Antibody variants against a Methanomicrobiales phosphopantetheine transferase domain

The surface this antibody covers is a patch of helix and adjoining loop on a phosphopantetheine--protein transferase domain from Methanomicrobiales. It mixes charged and polar side chains with a few hydrophobic ones. The structures described here are computed, and so is every change in binding; nothing has been measured.

The target sequence: MKYDSFEKIGIGTDIEEIRRFENFQERQFRVFLEKNYTKPELEYCMSKDAPAPHLAARYAGKEAVIKALYSLNVTHIFYPAIEIINNESGVPNVRINSNENENLRIKLSLSHSSSMALAFCIIQKEK

The starting antibody Fv: VH: QVQLVQSGAEVKKPGASVKVSCKAFGYTFTNHFIHWVRQAPGQGLEWVGWIYPGEGDTNYAQKFQGRVTMTRDTSISTAYMELSRLRSDDTAVYYCARENPKYGDLDIWGQGTMVTVSS VL: DIQMTQSPSSVSASVGDRVTIACRASESIRSYFNWYQQRPGKAPQLLIYAASSLQSGVPSRFSGSGSGTDFTLTINSLQPEDFATYYCQQFYGLRDTFGGGTKLEIK

Computed backbone of the complex, before any changes:
């Protein structure tokens, strides 16, 4: 039971400073956003009164996913291939846009304070 | 005296390429986006694209994708725009312009480079 | 890409007149918006940045207003040097767009 389940489970976490995501007026920061986020993610975050906490949370989320994938020896996934979109009830869903035939169950939780965003990811590799 | 000085006028045949230079003076070249904007005779301003000299990042108007390449040489503070597979409707004055990073305005413009494409 | 629709395409006016030029964005661009003046045979020059702020050296008879999608440039008491073409520009997206221009001609 315990060793079989453990070998198919990846975990990852990350923490980000929200102030890093407050420079939207500068084109260089908007270029960074375009390189690292999907269009649906940017539309969601920018619809908020304060976009920075949402941007920071998703960046932390992408990093947490990458770390969890790495612990499962999945190493070719880049930031823009990881899309984090809330469902209708507000729960973050993770989609991976990859040519890899991976049976992955991904759970992600996001949180933030006034200054920091946190992400925690569990990935279960099916098969 | 912040200024942008462009290379001289070019006359080209259809199918050729042209490379226009834009040399920056009086400011830190790597800290400002450089835009290229063209204007056909009697027409309005048309945005071609930008380059960020610090990292070399570029973005081009969809119309020019696959035909334009923007580069820079930071050792001589010079930006370049190369337009390939020229056709007669590419005849225009090509401007380079510096972006003010705080407000995104194009605060300093080069003198323009006339590129004429004719048989 | 964000389209900028500028109107009118031309205006005929006399010295001393008040002129208003409009520009509309296809989606909200907040105040990520500038106005340029281009005199015949010259490179464009920045006139107004951030929708409403006058560039250094621009006379106070020029004013800009608007945010979101609708922007205006107003010239009070037109002077001979104001007969030029005016362009709006958005920089909210990663790809900039200019309006089609408004040619201000002497009546």
């Amino acid at each position: 039971m315990k060793y079989d389940s453990f070998e198919k489970i990846g975990i990852g976490t990350d923490i980000e400073e929200i102030r890093r995501f407050e420079n939207f007026q500068e084109r260089q920061f908007r270029v960074f956003l375009e390189k690292n986020y999907t269009k649906p993610e940017l539309e969601y975050c920018m619809s908020k009164d304060a976009p920075a906490p949402h941007l920071a949370a998703r960046y932390a989320g992408k990093e947490a996913v990458i770390k969890a994938l790495y612990s499962l020896n999945v190493t070719h996934i880049f930031y823009p291939a990881i899309e984090i979109i809330n469902n209708e009830s507000g729960v973050p869903n993770v989609r991976i846009n990859s040519n890899e035939n991976e049976n992955l169950r991904i759970k992600l939780s996001l949180s933030h304070s006034s200054s920091m965003a946190l992400a925690f990811c569990i990935i279960q590799k099916e098969k | 005296q912040v200024q942008l000085v462009q290379s001289g006028a070019e006359v080209k045949k259809p199918g050729a390429s042209v490379k226009v230079s834009c040399k920056a003076f009086g400011y830190t070249f790597t800290n400002h986006f450089i835009h290229w904007v063209r204007q056909a005779p009697g027409q309005g301003l048309e945005w071609v694209g930008w380059i960020y000299p610090g990292e070399g990042d570029t973005n081009y108007a969809q119309k020019f994708q696959g035909r334009v390449t923007m580069t820079r040489d930071t050792s001589i503070s010079t930006a370049y725009m190369e337009l390939s597979r020229l056709r007669s409707d590419d005849t225009a004055v090509y401007y380079c312009a510096r972006e003010n990073p705080k407000y995104g305005d194009l605060d300093i413009w080069g003198q323009g480079t006339m590129v004429t494409v004719s048989s | 890409d964000i389209q900028m629709t500028q109107s009118p395409s031309s205006v005929s006016a006399s010295v001393g007149d008040r002129v208003t030029i409009a520009c509309r964005a296809s989606e909200s661009i907040r105040s990520y918006f500038n106005w340029y003046q281009q005199r015949p045979g010259k490179a464009p020059q920045l006139l107004i940045y951030a929708a409403s702020s006058l560039q250094s050296g621009v006379p106070s008879r020029f004013s800009g207003s608007g945010s979101g999608t609708d922007f205006t440039l107003t010239i009070n008491s037109l002077q001979p040097e104001d007969f030029a073409t005016y362009y709006c520009q958005q920089f909210y997206g990663l790809r900039d767009t200019f309006g089609g221009g408004t040619k201000l001609e002497i009546k």

Antibody residues are marked HC for the heavy chain or LC for the light chain, and numbered sequentially along each chain rather than by an antibody scheme. Each round makes one substitution in the reference, the best design so far, and compares the variant with it.

The series opens with HC Phe33Gln in CDR-H1, where the phenylalanine ring lies against target Arg27 and Gln28. The predicted effect is strongly negative. The variant cannot be placed reliably on the target, so its contacts are unknown, but a flexible amide probably makes a poor substitute for a broad, flat ring.

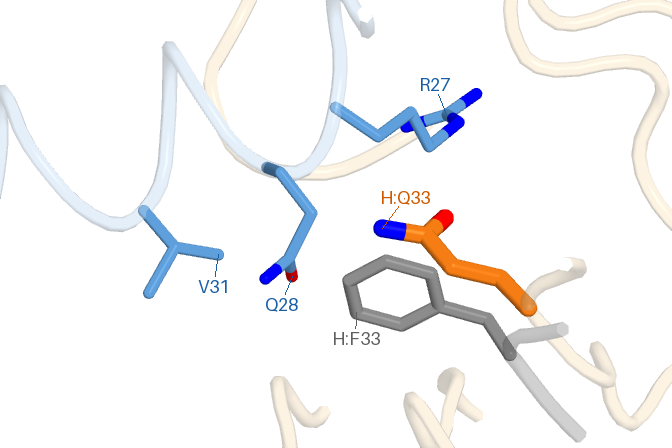
HC Phe33Gln, with the old side chain in gray, the new one in orange, and target Arg27, Gln28 and Val31 in blue. The close-ups each come from a single predicted structure, whose polar contacts are dashed; the description keeps to bonds found in a majority of the models.

HC Phe33Tyr adds a hydroxyl to that same ring beside target Arg27 and Gln28. Predicted binding is essentially unchanged, and the reference stays. Tyrosine keeps both contacts, suggesting that the ring is what counts. Elsewhere, a salt bridge between HC Asp57 and target Lys35 disappears.

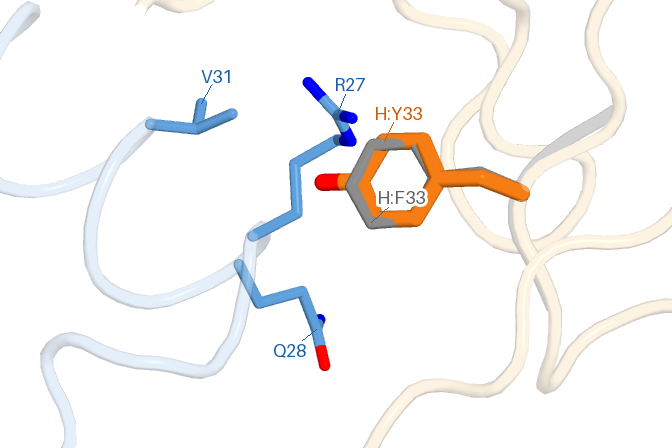
HC Phe33Tyr beside target Arg27, Gln28 and Val31.

Next, HC His35Tyr replaces a CDR-H1 histidine that only grazes target Arg27. The result is a large predicted loss, with no dependable binding geometry. So slight a contact does not explain this; the larger tyrosine may crowd the antibody residues around it.

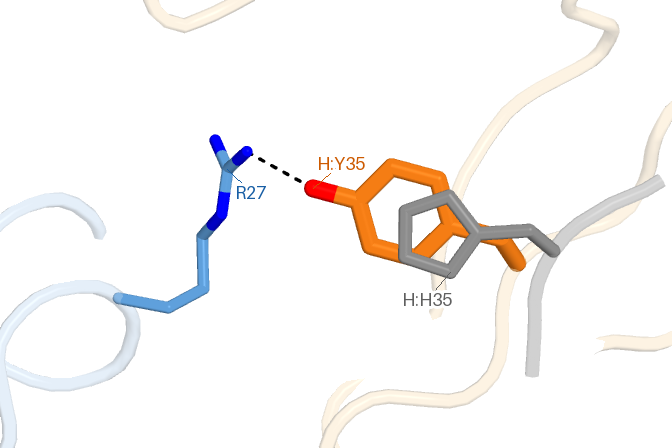
HC His35Tyr near target Arg27.

In CDR-L3, LC Asp96Asn changes an aspartate that forms a salt bridge with target Arg27. It is predicted to destabilize the complex severely, and the variant has no trustworthy placement. Asparagine is nearly the same size but neutral, which points to the negative charge as the important feature.

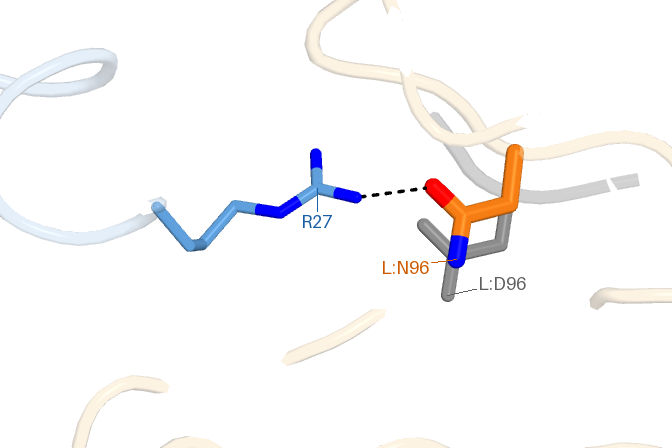
LC Asp96Asn and target Arg27.

HC Trp50Glu exchanges the CDR-H2 tryptophan that rests against target Arg27 and Val31. A large predicted loss follows, and the bound arrangement becomes uncertain. Although glutamate can pair with arginine, it probably cannot replace the wide surface that the indole offers to both target residues.

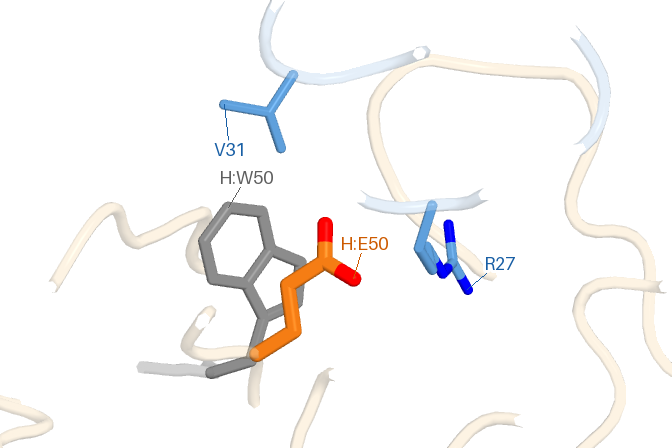
HC Trp50Glu with target Arg27 and Val31.

HC Phe33Ile puts a branched aliphatic side chain in place of the ring touching target Arg27 and Gln28. The predicted effect is negative, leaving the starting design as the reference. There is no reliable structure to inspect, but hydrophobicity alone seems insufficient here.

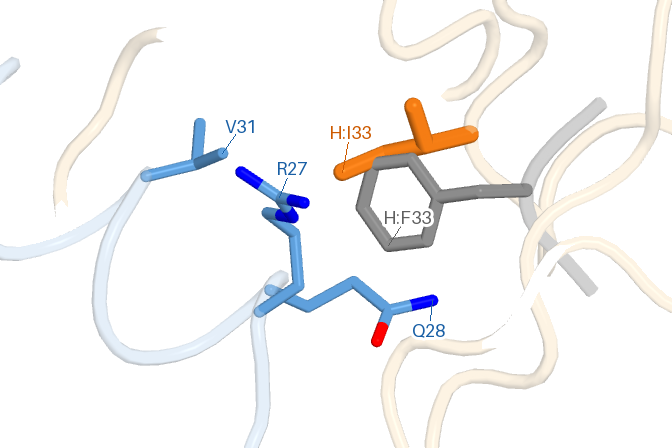
HC Phe33Ile alongside target Arg27, Gln28 and Val31.

The next round tests LC Tyr32Leu in CDR-L1, where the tyrosine contacts target Phe24, Gln25 and Arg30. This brings a predicted gain, and the variant becomes the reference. Leucine still meets target Phe24 and Arg30, while the antibody's own LC Arg30 now reaches target Pro51. The smaller side chain may let the loop settle more closely onto the target.

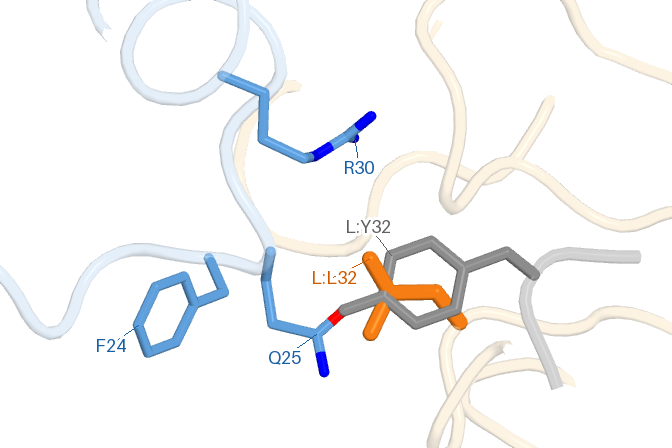
LC Tyr32Leu with target Phe24, Gln25 and Arg30.

With LC Leu32 carried forward, HC Glu99Phe replaces a CDR-H3 glutamate that lies against target Arg27 and forms a salt bridge with it. The predicted effect is strongly negative, and no clear binding mode emerges. Phenylalanine probably leaves the arginine short of a charged partner while adding bulk beside it.

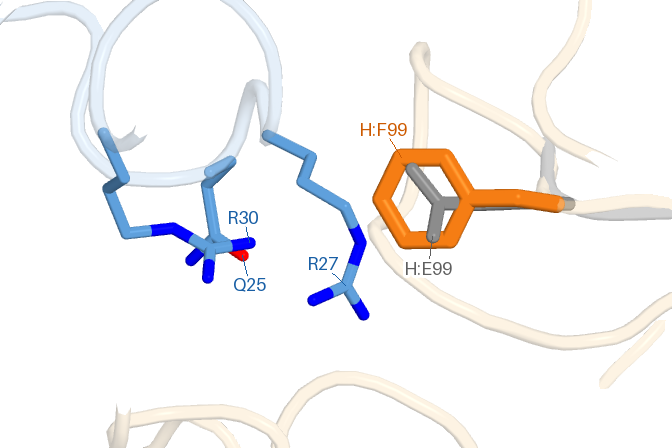
HC Glu99Phe laid onto the earlier design's pose, with target Gln25, Arg27 and Arg30.

HC Phe33Ile comes up again, now in the LC Leu32 background, removing the ring next to target Arg27 and Gln28. This time the predicted loss is large. Isoleucine retains target Arg27 but loses Gln28. New contacts appear from LC Arg30 to target Phe24 and, through a backbone hydrogen bond, from LC Gly93 to target Arg27, yet they do not compensate. Together, the variants at HC position 33 suggest that it takes an aromatic ring to span both target residues well.

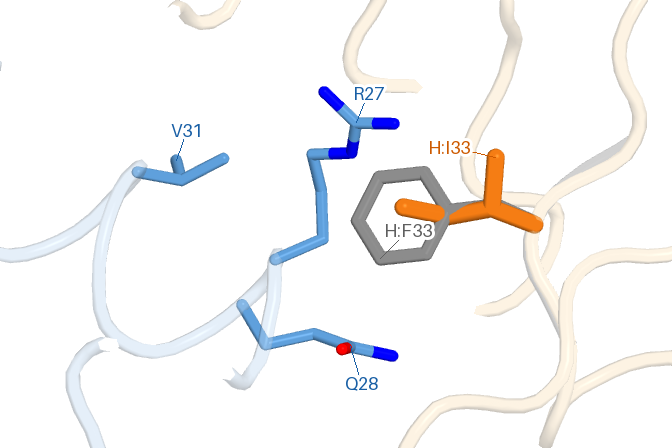
HC Phe33Ile in the LC Leu32 background, with target Arg27, Gln28 and Val31.

HC Glu99Trp revisits the glutamate paired with target Arg27. It is predicted to destabilize the complex greatly, and its contacts cannot be assigned with confidence. Both aromatic replacements remove a charge and add volume, so either change could be responsible.

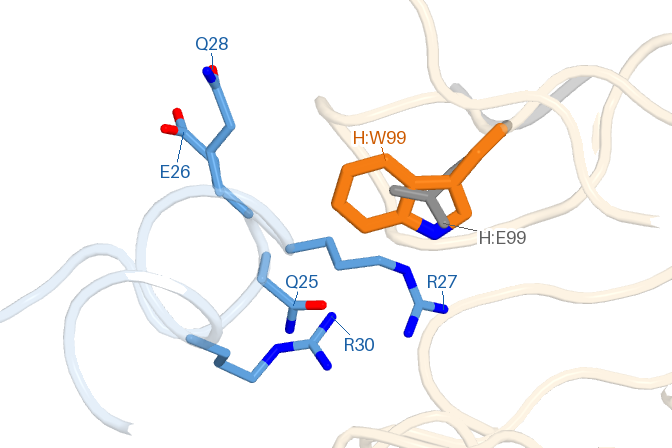
HC Glu99Trp laid onto the earlier design's pose, with target Gln25, Glu26, Arg27, Gln28 and Arg30.

LC Gly93Ser adds a small side chain at a CDR-L3 position that only brushes target Arg27 and Arg30. The predicted effect is positive, and serine joins LC Leu32 in the reference. Its contact with the two arginines remains marginal and does not explain the gain. One possibility is that serine, being less flexible than glycine, steadies the loop.

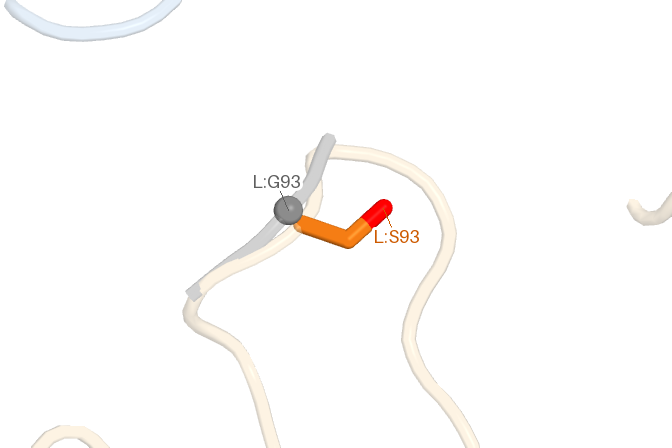
LC Gly93Ser, with no target residue close enough to be drawn.

HC Asp57Ser alters the CDR-H2 aspartate that can form a salt bridge with target Lys35. The predicted effect is neutral, so the reference keeps aspartate. Serine makes no consistent target contact, and LC Tyr92 also loses its contact with target Met46. The salt bridge appears dispensable, in keeping with its disappearance in the HC Phe33Tyr variant.

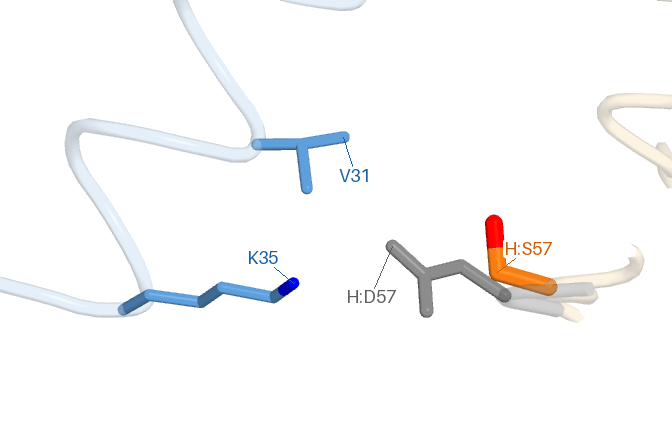
HC Asp57Ser near target Val31 and Lys35.

In the same loop, HC Tyr52Leu replaces a tyrosine that both leans on target Gln28 and hydrogen bonds to it. Predicted binding stays about level, and the substitution is not retained. Leucine preserves the packing without the hydrogen bond, and the contact between LC Tyr92 and target Met46 drops out again. The hydrogen bond may add little because water can serve the glutamine equally well.

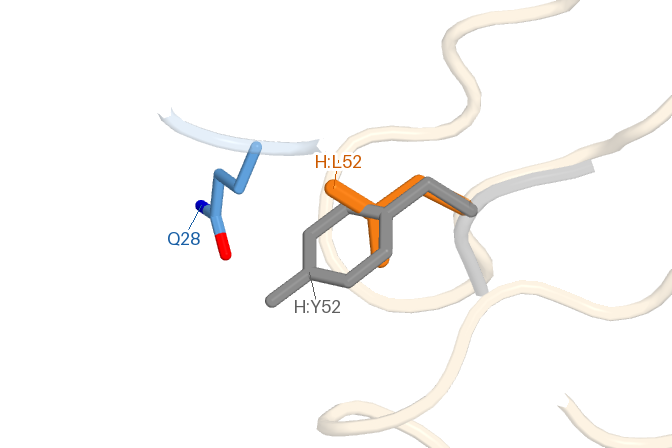
HC Tyr52Leu beside target Gln28.

HC Tyr103Arg changes a CDR-H3 tyrosine in glancing contact with target Gln25. It is predicted to stabilize the complex and enters the reference. Arginine hardly touches that glutamine either, but neighboring HC Lys102 gains a salt bridge with target Glu26. The benefit may be indirect, through a shift in the loop or added positive charge near the glutamate.

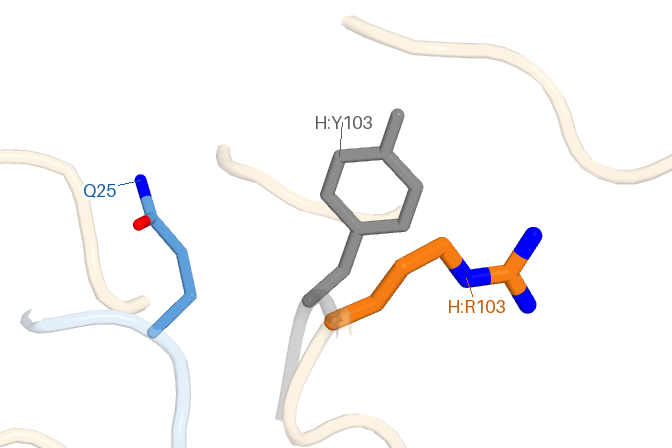
HC Tyr103Arg near target Gln25.

The best design of the series is LC Tyr32Leu/LC Gly93Ser/HC Tyr103Arg. It shows a large predicted gain over the start, although confidence in its modelled interface is only moderate.

Its sequence: VH: QVQLVQSGAEVKKPGASVKVSCKAFGYTFTNHFIHWVRQAPGQGLEWVGWIYPGEGDTNYAQKFQGRVTMTRDTSISTAYMELSRLRSDDTAVYYCARENPKRGDLDIWGQGTMVTVSS VL: DIQMTQSPSSVSASVGDRVTIACRASESIRSLFNWYQQRPGKAPQLLIYAASSLQSGVPSRFSGSGSGTDFTLTINSLQPEDFATYYCQQFYSLRDTFGGGTKLEIK

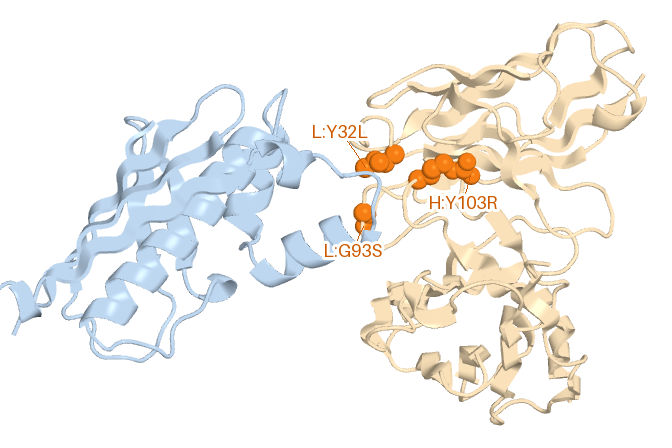
The final complex, with the target in pale blue, the antibody in pale orange and the side chains that differ from the start as orange spheres.

Against this target, the predictions favor a binder built around target Arg27. Acidic side chains at HC 99 and LC 96 pair with its charge, while phenylalanine or tyrosine at HC 33 and tryptophan at HC 50 lie against it and extend to target Gln28 and Val31, respectively. Alongside them, LC Phe91 and LC Leu94 between them cover target Gln25, Arg30, Val31 and Glu34, though neither position is varied here.

Around that core, the predictions prefer leucine to tyrosine at LC 32, serine to glycine at LC 93, and arginine to tyrosine at HC 103. In the final model, LC Leu32 rests on target Gln25, LC Arg30 reaches target Pro51 and the backbone of Asp49, and HC Lys102 pairs with target Glu26. HC 52 tolerates leucine and HC 57 tolerates serine. The changes to avoid, as predicted, are replacing either acid beside target Arg27 with an uncharged residue, giving up the rings at HC 33 or HC 50, and enlarging HC His35 to tyrosine.